# Substitutions in an antibody Fv against a bacterial cytoplasmic protein

A phenylalanine in a loop, just beyond a lysine-bearing helix, marks this site on the target, a bacterial cytoplasmic protein. All structures and binding outcomes here are computed predictions, not measurements.

Target: MSLNPKKAVKHSAFHRIELLASRACGCFKCLHIFSPDHIKEWADNGKTAICPYCKTNTVIGDASKYPINNDFLSTMQKALAN

Starting Fv: VH: EVQLVESGAEVKKPGSSVKVSCKASGGNISIHYSSWVRQAPGQGLEWMGRIGLIFDVTRYAQKFQGRVTITADESTSTAYMELSSLRSEDTAVYYCARGPFFGRPTELAYWGQGTTVTVSS VL: QSALTQPASVSGSLGQSVTISCTGTSSDFGRGNYVSWYQQHPGKAPNLMIYDTNRSSGVSNRFSGSKSGNTASLTISGLQAEDEADYYCSSVTSDDIQVFGGGTKLTVL

Predicted structure:
């Protein structure tokens, strides 16, 4: 099954419920992987996570069913850098 | 490299509308936020709004709420800003802008060349 | 229009340092450090210089940004003639609205 970064990015905003249900989440800008408990700030009236390391709205959780690992996060980073 | 090319200058009468286009190359408009900022002659920068097409989200500055409509066409990689009920105070250069990475709306790293809109009676 | 307050003008001599302030309310800055700085030469589009405390690609290390409380600062060291321009700060409010400061004209003496 092909993993599409554009479809995965839909899980990086307005996703508080999904993200808090995740065991692990990652940032596709700075590539840190961390527990949802590390998230200290939320945008979009508390619905969108802000990465605790690079302070961008680029967090995706494993409840999205996308792999939260360095390979896939790097793929997202490269595909979405423009 | 992302490039943003805006439509040409326009002269409008009060009460009319203007629709400025912003065609992006080197990027995917459906993934990124497209923002609009204007600057009246001799004045500062004024944020008008933005669209995040993939999230189906628009945000407008309160000053423009009800008069501005920001849209995007993914198939042509083009964003649009339409401002209605034009007044002489709307005479300005209108910029489109976007950031280099998905996520933060304040990172306006790429700017169009600006579209001069003149509203005169 | 401006929710953020900047001095209207600042000046400095070649080789000196200047600091441009940008002050708002806690609501204007929201939660987190969403401050960016833009340089604009006459007749040109703005150019992103600083986002948070990071320099944009290609920006000289003479430019640095910082924030303390509800005041952000842009410091330009080793002033050069080409630094003469207008400078704008920008932030994102707690309502996810972007705002700009009123702008500061930098004159290099």

Binder residues carry H: (heavy chain) or L: (light chain), while target residues have no prefix. Numbering is sequential along each chain. Each candidate is made from the parent, the best design so far.

## H:S34→Y and L:D96→S

Problem: H:S34 has no stable target contact, while L:D96 in CDR-L3 lies near the similarly charged D44. What is this pair's predicted effect on binding?

Solution: Positive, and both substitutions carry forward. L:S96 hydrogen-bonds to D44, H:Y34 makes no lasting contact, and H:R104 loses its hydrogen bond to the K55 backbone. Relieving repulsion may help, but neither substitution is tested alone.

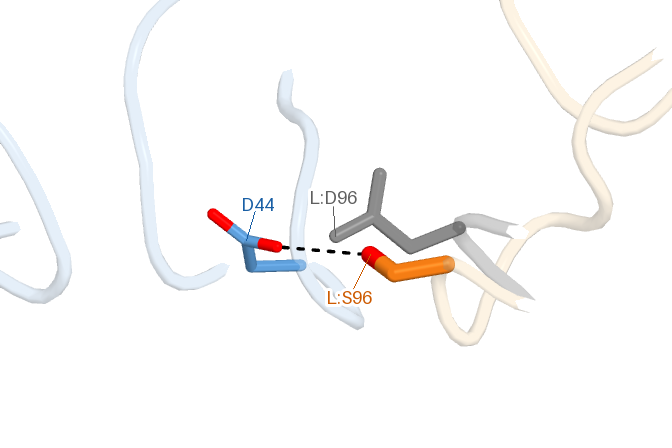
L:D96→S beside D44, with the old side chain gray, the new one orange and the target blue. These views use one predicted model apiece and draw its polar contacts as dashes; a bond that most other predictions lack is treated as absent in the text.

## H:N28→D

Problem: H:N28 in CDR-H1 only grazes K6 and N82. With aspartate, is the Fv predicted to bind more or less avidly?

Solution: More avidly, it seems, making this the parent. H:D28 forms a salt bridge with K6, so the gain probably comes from adding complementary charge without bulk.

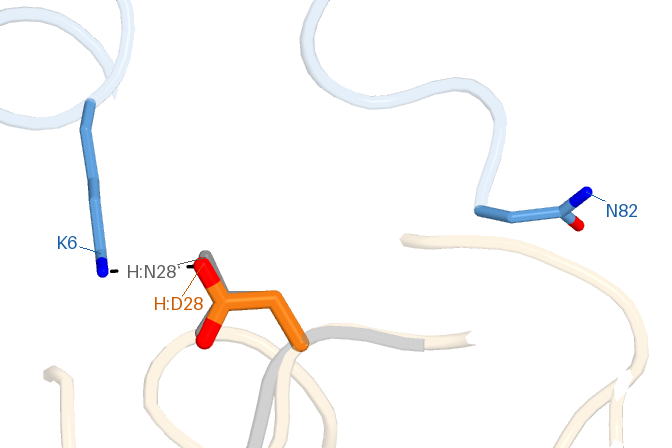
H:N28→D with K6 and N82.

## H:F102→S

Problem: H:F102 in CDR-H3 rests against V9 and F28. Determine whether the serine candidate retains, exceeds or falls short of the parent's predicted binding.

Solution: It falls far short, with no reliable pose. Serine is probably too small and polar for this hydrophobic patch.

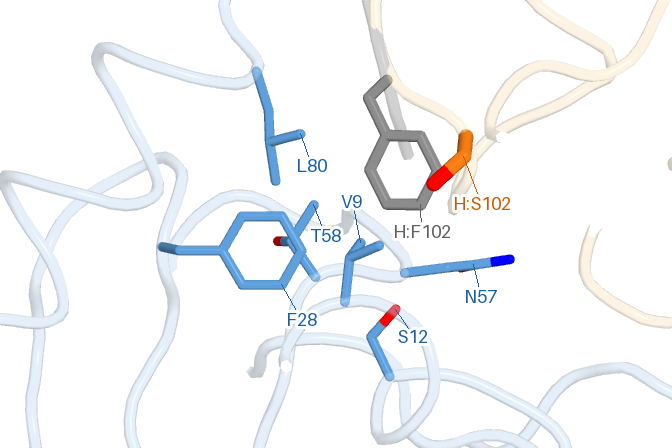
H:F102→S with V9, F28 and L80.

## H:I31→Y

Problem: H:I31 in CDR-H1 lies against K6 and L80. What is tyrosine's predicted effect on binding?

Solution: Strongly negative. The Fv cannot be placed with confidence, perhaps because the ring does not fit where isoleucine does.

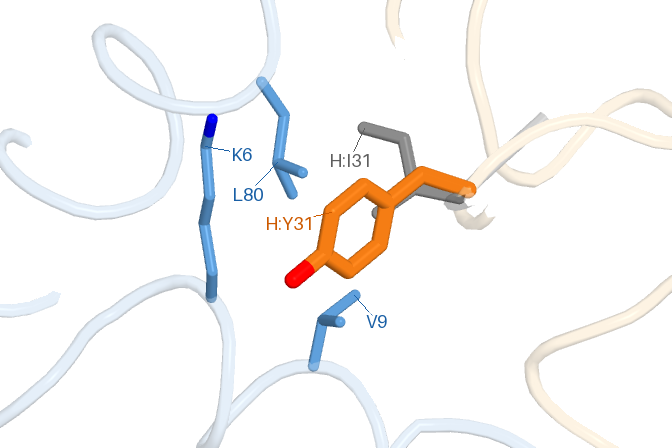
H:I31→Y with K6, V9 and L80.

## H:G103→E

Problem: H:G103 in CDR-H3 shares a backbone-to-backbone hydrogen bond with N57. With glutamate, is modelled binding more or less avid?

Solution: Much less avid, and no convincing pose emerges. Glycine's small size and flexibility may be what lets the backbones meet.

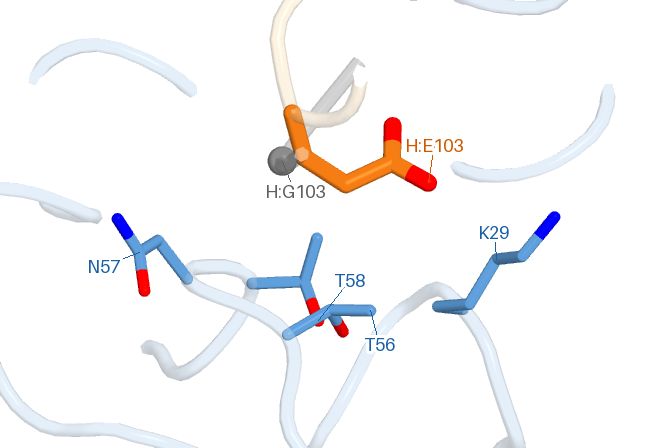
H:G103→E with T56, N57 and T58.

## H:D28→W

Problem: H:D28 makes the salt bridge to K6. Does the tryptophan candidate retain, exceed or fall short of the parent's computed binding?

Solution: It falls well short, and its placement is uncertain. Tryptophan removes the charge pairing and adds bulk, either of which could hurt.

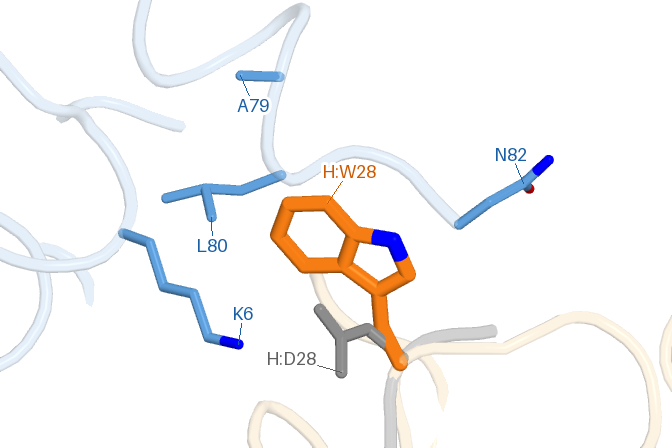
H:D28→W with K6, L80 and N82.

## H:I31→M

Problem: H:I31 meets K6 and L80 with a branched side chain. How does unbranched methionine affect predicted binding?

Solution: Very negatively, leaving no dependable pose. Hydrophobicity alone seems insufficient, and isoleucine's compact shape probably matters.

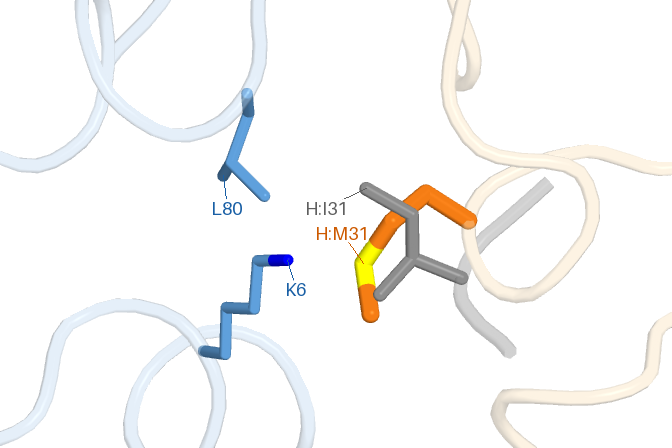
H:I31→M with K6 and L80.

## H:I31→S and H:F101→W

Problem: H:I31 touches K6 and L80, while H:F101 in CDR-H3 touches K29 and T56. After both substitutions, is the Fv expected to bind more or less avidly?

Solution: Far less avidly, without a trustworthy pose. Serine gives up nonpolar surface and tryptophan may crowd its neighbours, but their effects cannot be separated.

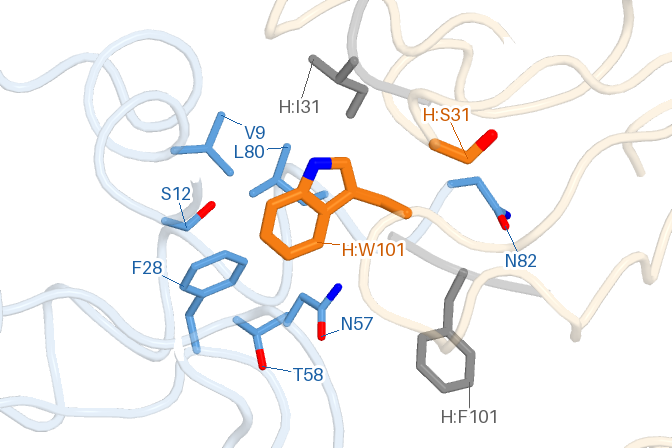
H:I31→S and H:F101→W laid onto the parent's pose, with V9, F28, N57 and L80.

## H:F55→L

Problem: H:F55 in CDR-H2 sits against K10, A13 and F14. Determine whether leucine retains, exceeds or falls short of the parent's predicted binding.

Solution: It falls far short. H:L55 keeps K10 and A13 but loses F14, while H:F101 trades T56 for L80. Engaging F14 may take a flat ring.

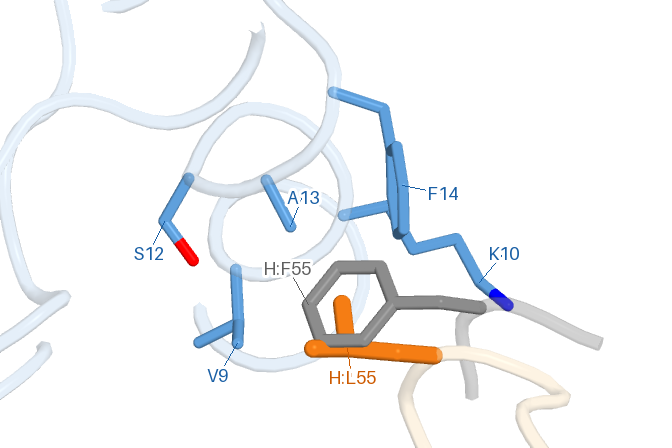
H:F55→L with K10, A13 and F14.

## H:F55→M

Problem: Flexible methionine now replaces the same ring beside K10, A13 and F14. What is the computed effect on binding?

Solution: Sharply negative. H:M55 also reaches only K10 and A13, supporting the idea that contact with F14 matters.

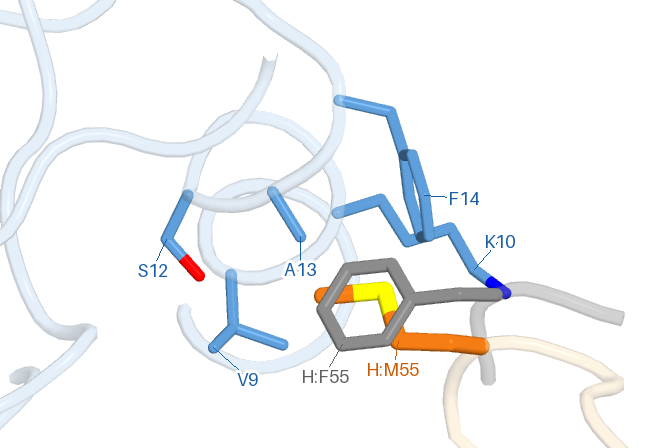
H:F55→M with K10, A13 and F14.

## H:L108→M and L:S96→D

Problem: H:L108 in CDR-H3 has no persistent target contact, and L:S96 hydrogen-bonds to D44. After both substitutions, is predicted binding more or less avid?

Solution: Apparently neither, so the parent stays. H:M108 gains no steady contact, L:D96 again puts negative charge near D44, and L:Y34 stops resting against K55. Either the repulsion costs little or the methionine offsets it.

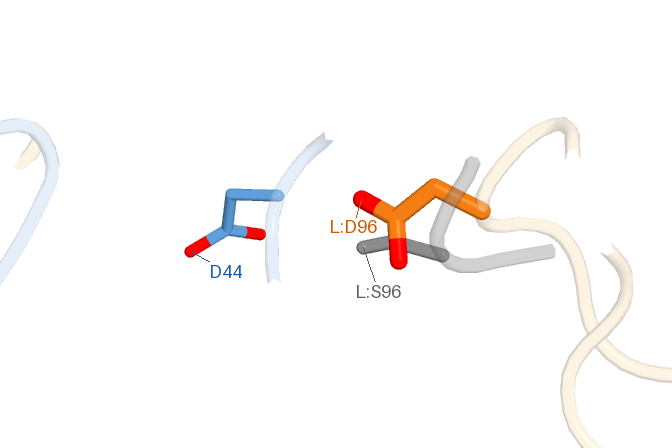
L:S96→D with D44.

## H:I54→W

Problem: H:I54 in CDR-H2 contacts V9 and K10. Does the tryptophan candidate retain, exceed or fall short of the parent's modelled binding?

Solution: It falls short by a wide margin, with no settled pose. The indole is plausibly too large to lie against this helix.

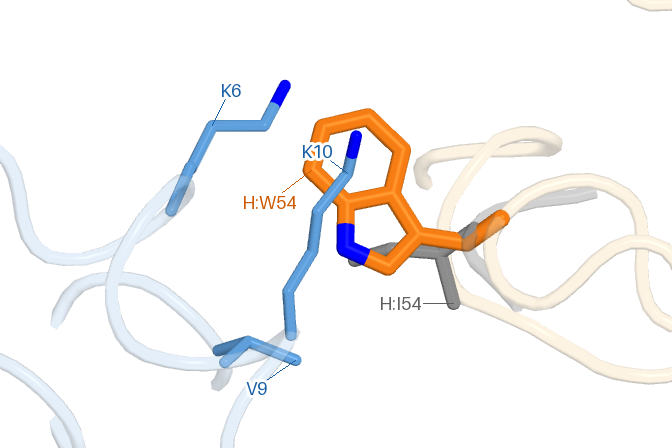
H:I54→W with K6, V9 and K10.

## H:F55→H

Problem: H:F55 offers K10, A13 and F14 a nonpolar ring. What is histidine's predicted effect on binding?

Solution: Strongly positive, and this candidate becomes the parent. H:H55 keeps those contacts and adds hydrogen bonds to S12 and the V9 backbone. Its ring apparently preserves the packing that leucine and methionine lose, while its nitrogens satisfy nearby polar groups.

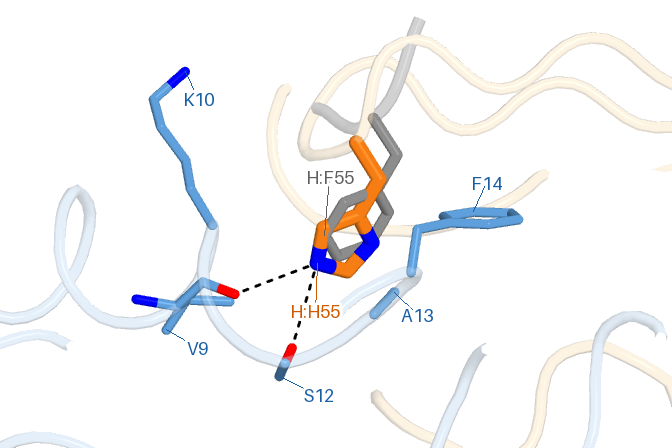
H:F55→H with V9, K10, S12, A13 and F14.

## H:F101→Y and H:P105→L

Problem: In CDR-H3, H:F101 leans on K29 and T56, and H:P105 brushes N57. Is this candidate predicted to bind more or less avidly?

Solution: Much less avidly. Neither new residue holds a target contact, and the hydrogen bonds from H:G103 to N57 and from L:Y34 to the K55 backbone disappear. The added hydroxyl, the loss of proline's rigidity, or both may shift the loop.

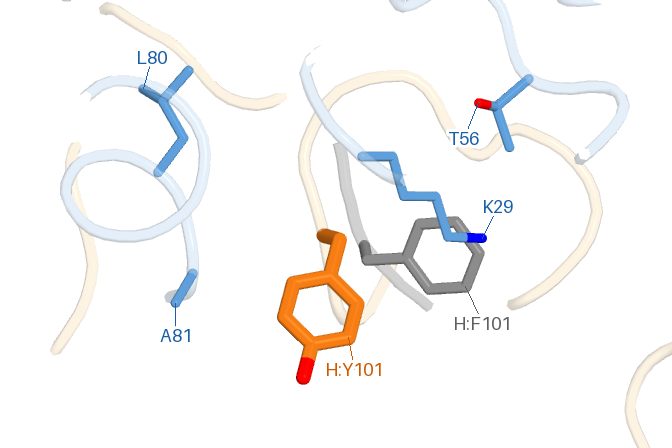
H:F101→Y with K29, T56, L80 and A81.

## H:F102→S alongside H:H55

Problem: In the current parent, H:F102 nestles among V9, F28, T58 and L80. Determine whether serine retains, exceeds or falls short of this parent's predicted binding.

Solution: It again falls far short, lacking a credible pose. H:H55 seems unable to compensate for losing this hydrophobic anchor.

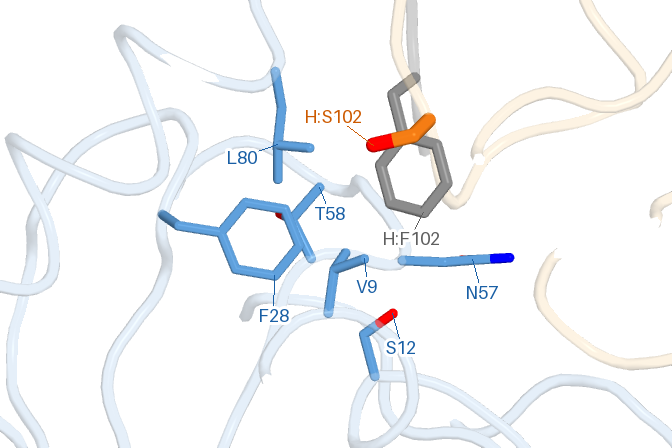
H:F102→S with V9, F28, T58 and L80.

## H:I54→E

Problem: H:I54 now rests against K10. What is glutamate's expected effect on binding?

Solution: Heavily negative, and the pose becomes uncertain. A nearby lysine does not guarantee a useful salt bridge, and isoleucine probably uses its hydrocarbon stem instead.

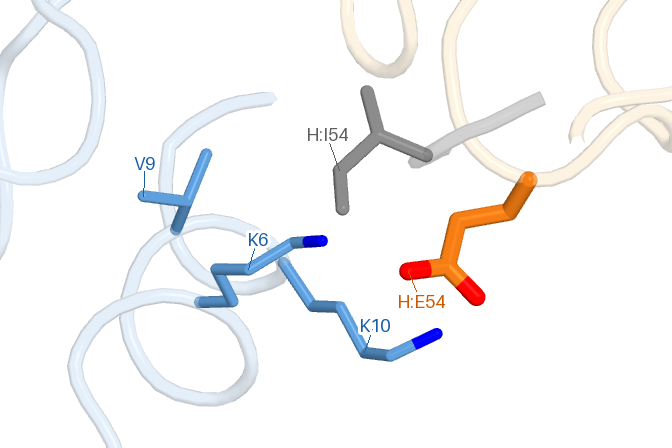
H:I54→E laid onto the parent's pose, with K6, V9 and K10.

## H:G52→L

Problem: H:G52 in CDR-H2 makes no sustained target contact. With leucine, is computed binding more or less avid?

Solution: Far less avid. H:L52 does not engage the target either. H:I54 gains contact with K6, but H:H55 loses F14, L:Y34 loses its packing against K55, and L:S94 loses its backbone hydrogen bond with N45. The extra bulk may reshape CDR-H2 and tilt the Fv.

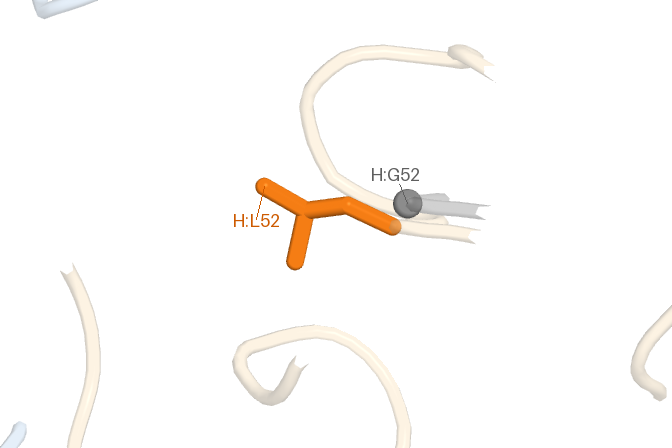
H:G52→L, with no target residue close enough to draw.

## The final design

The best design combines H:N28→D, H:S34→Y, H:F55→H and L:D96→S. Its interface is confidently modelled, and its predicted binding far exceeds that of the starting Fv.

Final Fv: VH: EVQLVESGAEVKKPGSSVKVSCKASGGDISIHYYSWVRQAPGQGLEWMGRIGLIHDVTRYAQKFQGRVTITADESTSTAYMELSSLRSEDTAVYYCARGPFFGRPTELAYWGQGTTVTVSS VL: QSALTQPASVSGSLGQSVTISCTGTSSDFGRGNYVSWYQQHPGKAPNLMIYDTNRSSGVSNRFSGSKSGNTASLTISGLQAEDEADYYCSSVTSDSIQVFGGGTKLTVL

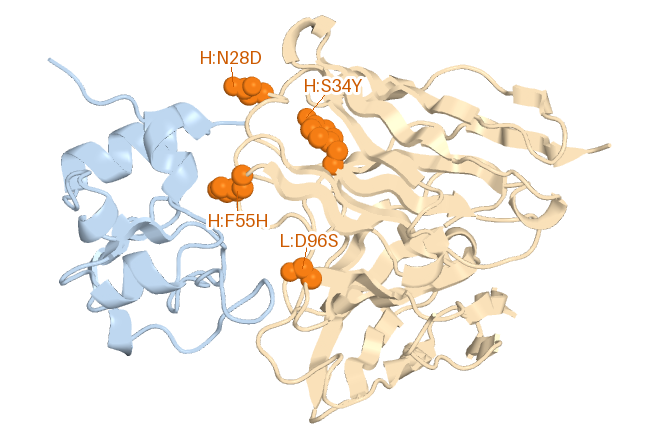
The final complex, with the target pale blue, the binder pale orange and the substituted side chains as orange spheres.

## What this target wants

The predictions favor phenylalanine at H:102 against V9, F28, T58 and L80, with compact isoleucines at H:31 against K6 and L80 and at H:54 against K10. They reward polarity where it meets a well-placed partner: aspartate at H:28 for K6, and histidine at H:55 to touch F14 while hydrogen-bonding to S12 and the V9 backbone.

They also favor keeping glycine at H:52 and H:103. Support for H:F101, H:P105, H:Y34 and L:S96 is less direct, since these positions change only in paired substitutions.

The predictions argue against bulky rings at H:28, H:31 and H:54, methionine at H:31, negative charge at H:54, ringless hydrophobic side chains at H:55, and a small polar residue at H:102.